# Side-chain changes in a nanobody designed against a Clostridium TIGR04540 family protein

The target was a TIGR04540 family protein from Clostridium, possibly a single domain of it: MRAKYKNPKDLGISLKDLVDLYQDNLMEFDHLEEKVTKIVEASKEIFYKNGKIATKIADILEPERIEIINGILAEK

The starting binder was a nanobody (VHH): QVQLQESGGGLVQAGGSLRLSCAASGRTASFLNIGWFRQAPGKEREFVTAIRVGGGSTNYADSVKGRFTISRDNAKNTAYLQMNSLKPEDTAVYYCAGTWSRRVRSAETYRYWGQGTQVTVSS

Predicted starting complex, target first:
């Protein structure tokens, strides 16, 4: 898993896979929170467009995963 | 699709008790916190209590502390709200909700809400 991503598709797939691990009970929430926070922080310019999650990433994540990620990022 | 379903509401005399249940179903039923909110006629929805799904953490509004107890049955994916020493001012529609935020008192952080169950406390 990369610390920084070069394109939105790779970033979106990485975040999707992390959320899926959590939802399948293969990752604790605190671990998911740490990884999501670090990945988004390192790749902010790709993750956000106009203050929102970039459309390409949002399409990959789908609404349910976006809700989980938004919950995590709202803590910051 | 995620669903939250409340049950256990009803009419009770002041001083009485009720136990509400909040059953969560669907893939995203693994919320970080399950909370209870209530809304009386003509009033804003207000925080009542919340519990960390993984255990160990509870939070209560001052108005219910000592009278209400939140708990969880992990095997059933269900949260319970035991309401004792009920007062007429506890009359409201009670909603359960799920969130992945640690800010449990803010209704805005809860993404999934139940339909609500009426609790009426008579004098």

The site comprised target residues Y22, Q23, F29, E64, E67, I68, G71 and I72 in helices, and N25, A74, E75 and K76 in loops. Nanobody residues are numbered sequentially along the chain. All structures and binding effects described here, however plausible, were computed rather than measured. The starting design, which could not be placed reliably on the target, was the first running best.

## 1. V53W

V53W, in CDR2, was predicted to be equivalent to the running best. Neither valine nor the much larger tryptophan gave a dependable pose.

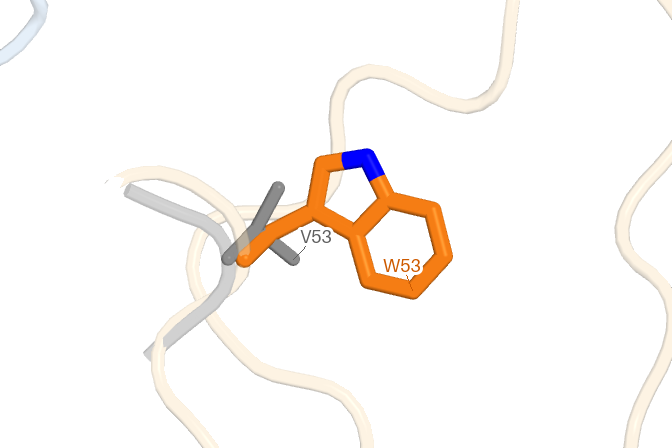
V53W, with no target residue near enough to draw; close-ups show old side chains in gray, new ones in orange and target residues in blue. Only one of the repeated predictions is pictured each time, with dashes for its possible hydrogen bonds; the text goes by what most predictions agree on, which may be fewer bonds.

## 2. F31W/L32N/R52Y

For the binder carrying F31W/L32N/R52Y, predicted association was disfavored relative to the running best. These CDR1 and CDR2 changes left the pose unresolved, so no contacts could explain the decline.

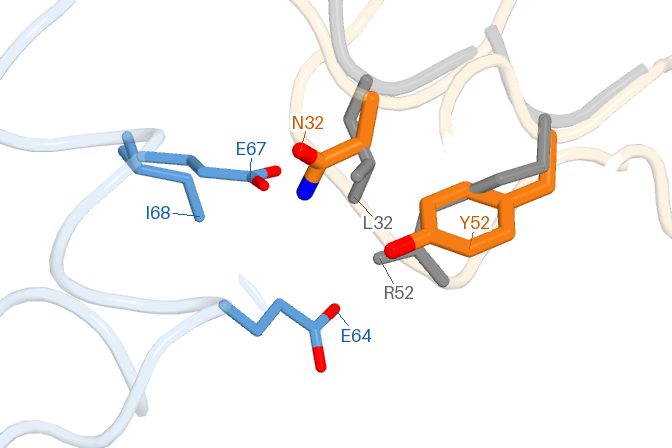
L32N and R52Y near target E64, E67 and I68, with the old binder laid onto the new pose.

## 3. F31L

F31L likely disfavored complex formation. It removed an aromatic ring from CDR1, but with placement still uncertain, the cause remained unknown.

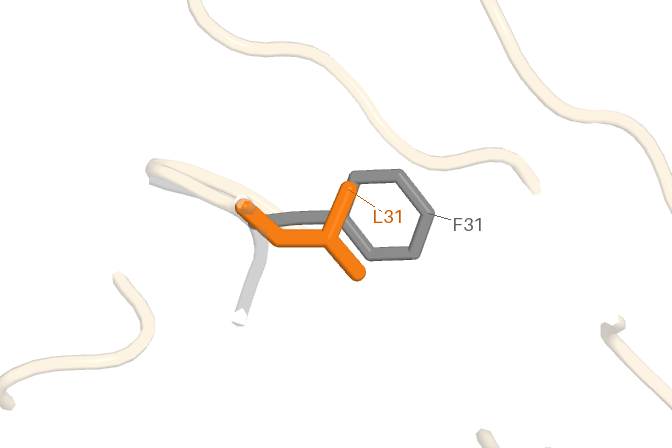
F31L, with the old binder laid onto the new pose and no target residue near enough to draw.

## 4. R111K

R111K, in CDR3, was predicted to perform about as well as the running best. Lysine preserved a long, positively charged side chain, and the binder still found no settled position.

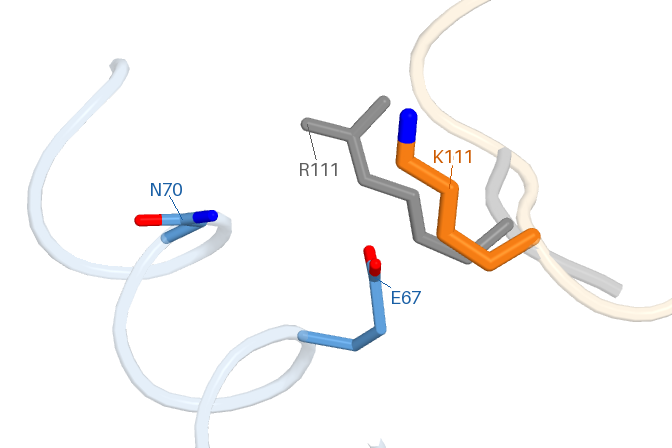
R111K beside target E67 and N70.

## 5. R111A

For the binder carrying R111A, predicted association was strongly favored, and it became the running best. A credible pose emerged, with A111 against target E67. An acidic neighbor might have been expected to suit arginine or lysine, so their length probably obstructed a close approach that alanine's methyl group allowed.

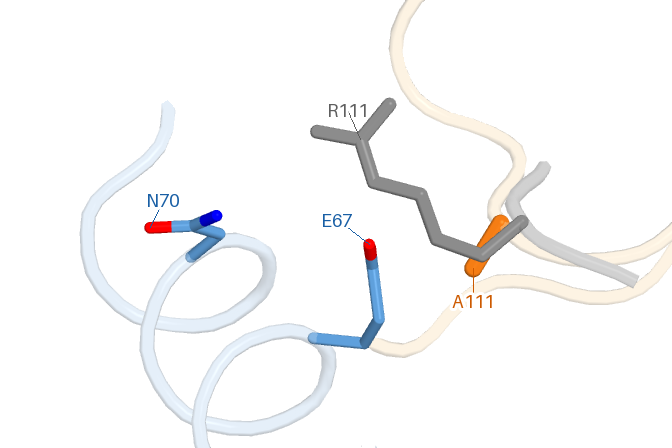
R111A beside target E67 and N70.

## 6. L32H

L32H, in CDR1, likely disfavored complex formation. Both residues rested on target F29. The more polar histidine may have suited that ring less well in this background, although the contacts did not distinguish them.

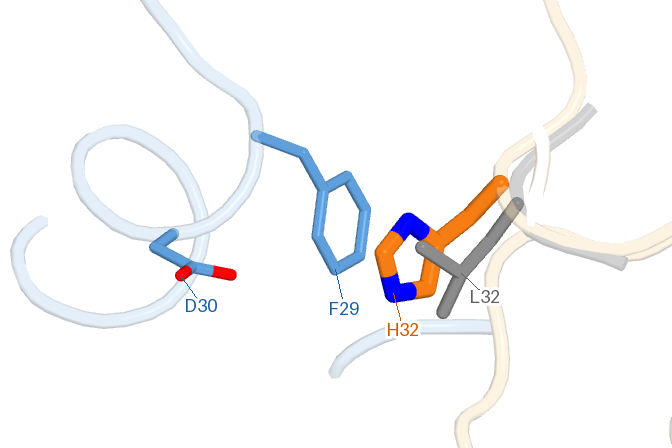
L32H near target F29 and D30.

## 7. R103F

R103F, in CDR3, was modelled as equivalent to the running best and was not retained. Arginine had packed against target E75 and K76 and hydrogen-bonded to the E75 backbone. Phenylalanine lost that bond but extended the packing to A74, apparently an even exchange.

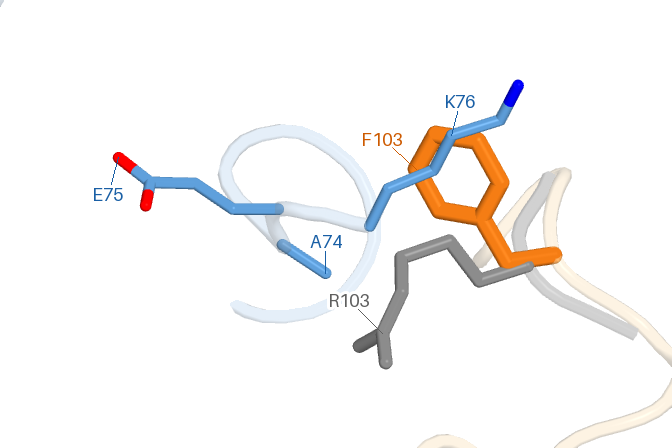
R103F against target A74, E75 and K76.

## 8. S101P/R103K/Y112F

For the binder carrying S101P/R103K/Y112F, all in CDR3, predicted association was strongly disfavored. Previously, S101 had lain against target G71, R103 had bonded to the E75 backbone, and Y112 had grazed E64. The mutant had no reliable pose. Proline, which restricts the backbone and lacks an amide hydrogen, may have distorted the loop, but its effect was not isolated.

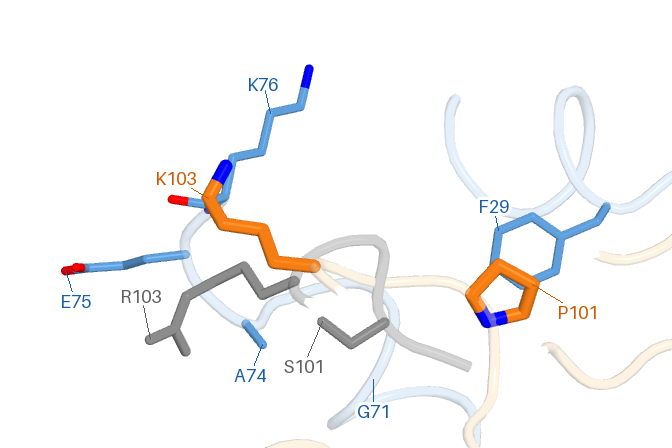
R103K and S101P laid onto the earlier design's pose, near target F29, G71, A74, E75 and K76.

## 9. L32R

L32R likely hindered complex formation. Arginine kept leucine's contact with target F29, while elsewhere binder A29 met target Q23 and binder R102 lost its salt bridge to target D30. As with histidine, a more polar residue seemed to fit this background less well.

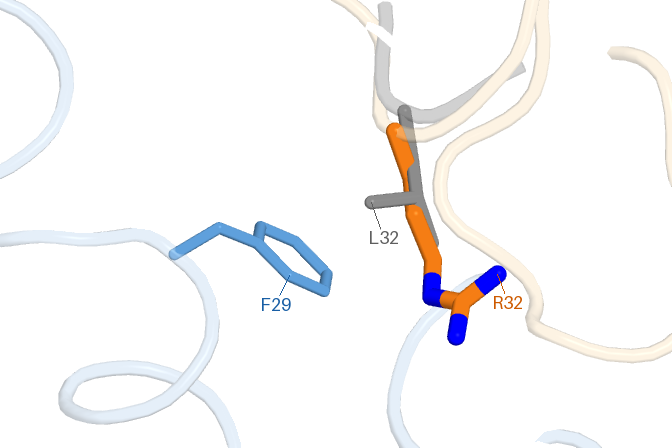
L32R beside target F29.

## 10. S30N/N33V/R52F

S30N/N33V/R52F was predicted to bind better and became the running best. In CDR1, N30 kept serine's backbone hydrogen bond to target Y22, and added packing against Y22 and a hydrogen bond to Q23. Binder position 33 made no persistent contact before or after, and R52F removed a salt bridge to target D30. The asparagine amide offered the likeliest explanation, though it was not tested alone.

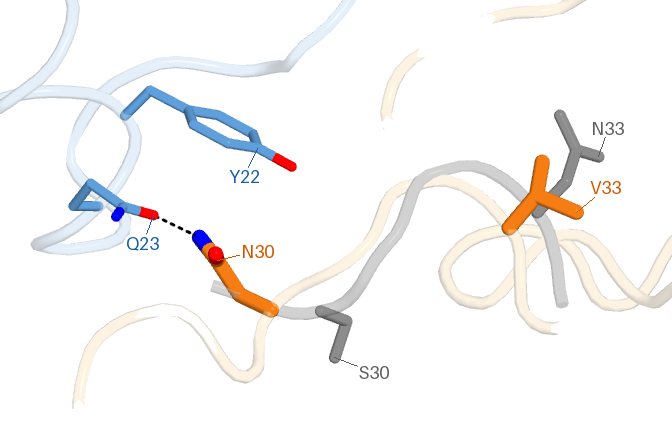
S30N and N33V, shown with target Y22 and Q23.

## 11. A29L/S106D/T109M

For the binder carrying A29L/S106D/T109M, predicted association was favored, making it the running best. None of the old side chains had steadily touched the target. Now L29 in CDR1 brushed target Q23 and E64, and M109 in CDR3 brushed A74, while D106 made no lasting contact.

The larger differences lay elsewhere. Binder R27 formed a salt bridge with target E64 as T28 moved off it, and N30 exchanged its side-chain bond to Q23 for backbone-mediated bonds with Y22 and Q23. The benefit may therefore have come from a repositioned CDR1.

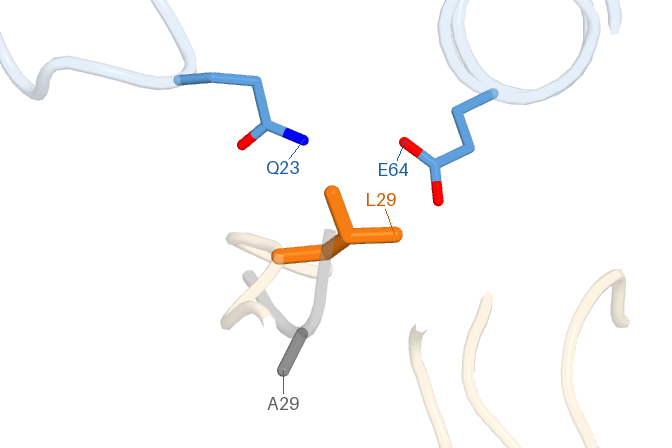
A29L near target Q23 and E64.

## 12. R103F

R103F likely favored complex formation in this background and entered the running best. Arginine now only leaned on target E75, whereas phenylalanine covered A74, E75 and K76, and binder D106 gained a salt bridge to K76. Unlike in mutant 7, there was no hydrogen bond to sacrifice and an aspartate was available nearby, which could explain the different outcome.

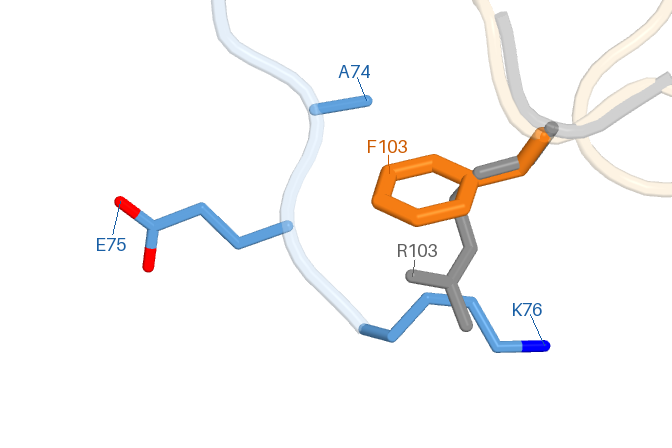
R103F against target A74, E75 and K76.

## 13. L29A/F103R/D106I

L29A/F103R/D106I was predicted to bind worse than the running best. Alanine lost leucine's light contacts, arginine only skimmed target A74 and E75, and isoleucine gave up both the packing and the salt bridge with K76. Binder T28 returned to target E64, and N30 lost hydrogen bonds with Y22 and Q23. Both ends of the interface thus appeared to loosen.

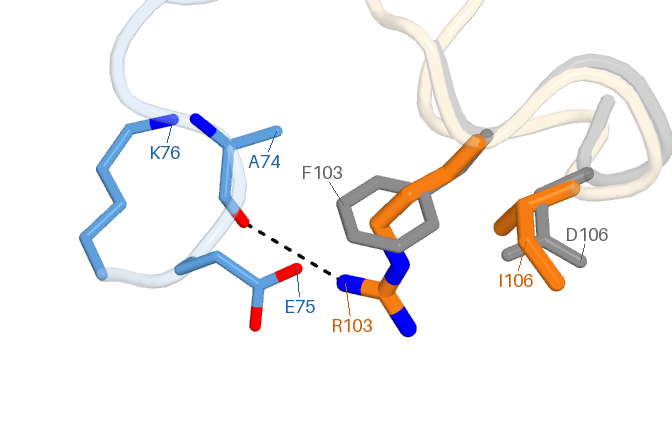
F103R and D106I near target A74, E75 and K76.

## 14. N30L/W100I

For the binder carrying N30L/W100I, predicted association was strongly disfavored, and no trustworthy pose remained. N30 had hydrogen-bonded with target Y22, Q23 and N25, while W100 in CDR3 had packed against Y22, F29, E67 and I68. Leucine lacks a hydrogen-bonding side chain, and isoleucine is much smaller than an indole, so either change could have been responsible.

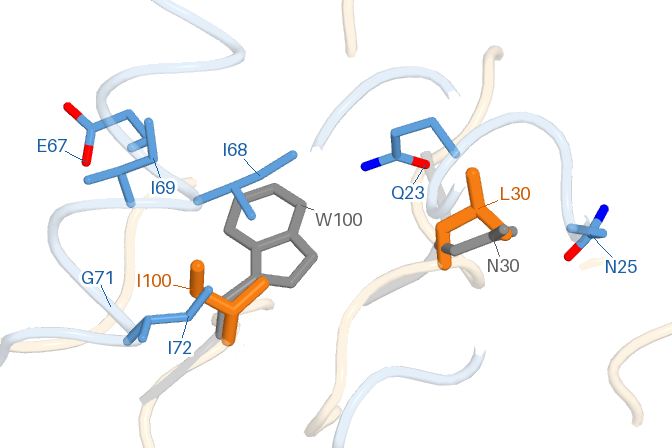
W100I and N30L laid onto the earlier design's pose, near target Q23, N25, E67, I68, I69, G71 and I72.

## 15. L32H/F52R

L32H/F52R likely favored complex formation and became the running best. Histidine, like leucine, lay against target F29, and neither residue at binder position 52 held a steady contact. Binder R102 traded salt bridges with target D30 and E33 for a hydrogen bond to the A74 backbone. Since L32H alone had been unfavorable in mutant 6, the restored arginine or the intervening changes probably mattered, but the contacts did not settle this.

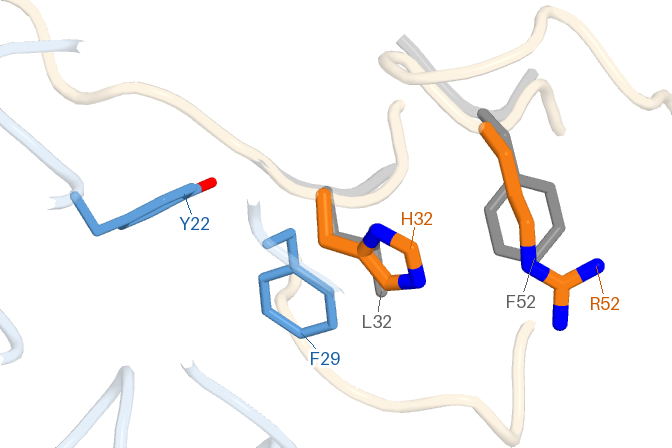
L32H and F52R, shown with target Y22 and F29.

## 16. L29Y/F103W

L29Y/F103W was predicted to bind worse than the running best. Tyrosine packed more fully against target Q23 and E64 and hydrogen-bonded to E64, while tryptophan bonded to the A74 backbone but left E75. However, binder R27 lost its salt bridge to E64, and N30 and R102 lost bonds to the Q23 and A74 backbones. The larger rings seemed to compete with their neighbors for the same partners.

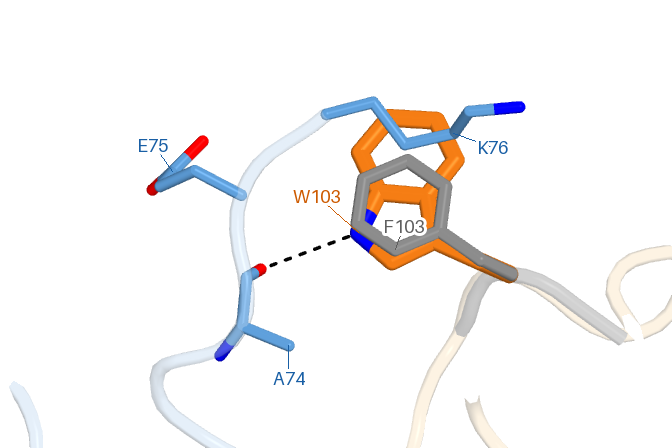
F103W near target A74, E75 and K76.

## What the target favored

The best design overall was mutant 15, which had a confidently modelled interface and was predicted to bind far better than the start. It carried A29L/S30N/L32H/N33V/R103F/S106D/T109M/R111A.

Its sequence was: QVQLQESGGGLVQAGGSLRLSCAASGRTLNFHVIGWFRQAPGKEREFVTAIRVGGGSTNYADSVKGRFTISRDNAKNTAYLQMNSLKPEDTAVYYCAGTWSRFVRDAEMYAYWGQGTQVTVSS

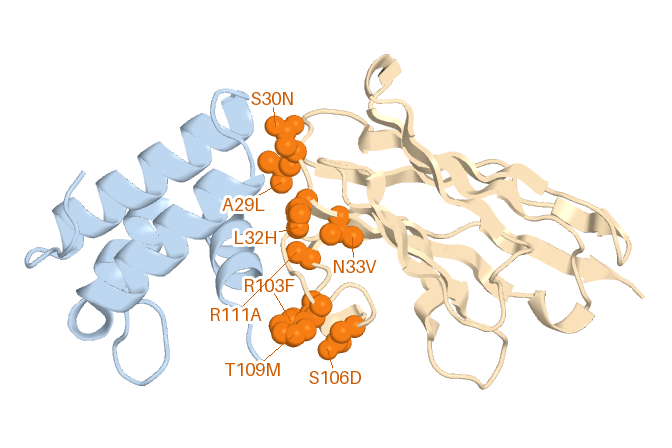
The final complex, with the target in pale blue, the binder in pale orange and side chains differing from the start as orange spheres.

The predictions favored a large aromatic residue, binder W100, across target Y22, F29, E67 and I68, with small residues nearby: A111 against E67 and S101 against G71. In CDR1, they favored an amide at position 30 for hydrogen bonds with target Y22, Q23 and N25, and a positive R27 opposite E64. Target F29 accepted leucine or histidine at binder position 32, depending on background. At the target's C-terminal loop, the preferred combination was F103 over A74, E75 and K76, an acidic D106 paired with K76, M109 packed alongside, and R102 bonded to the A74 backbone.

The clearest feature to avoid was a long basic side chain at binder position 111, and arginine at 32 was also disfavored. Proline at 101, aliphatic replacements for N30, W100 or D106, and larger rings at 29 and 103 appeared only in unfavorable combinations, so their individual costs remained uncertain.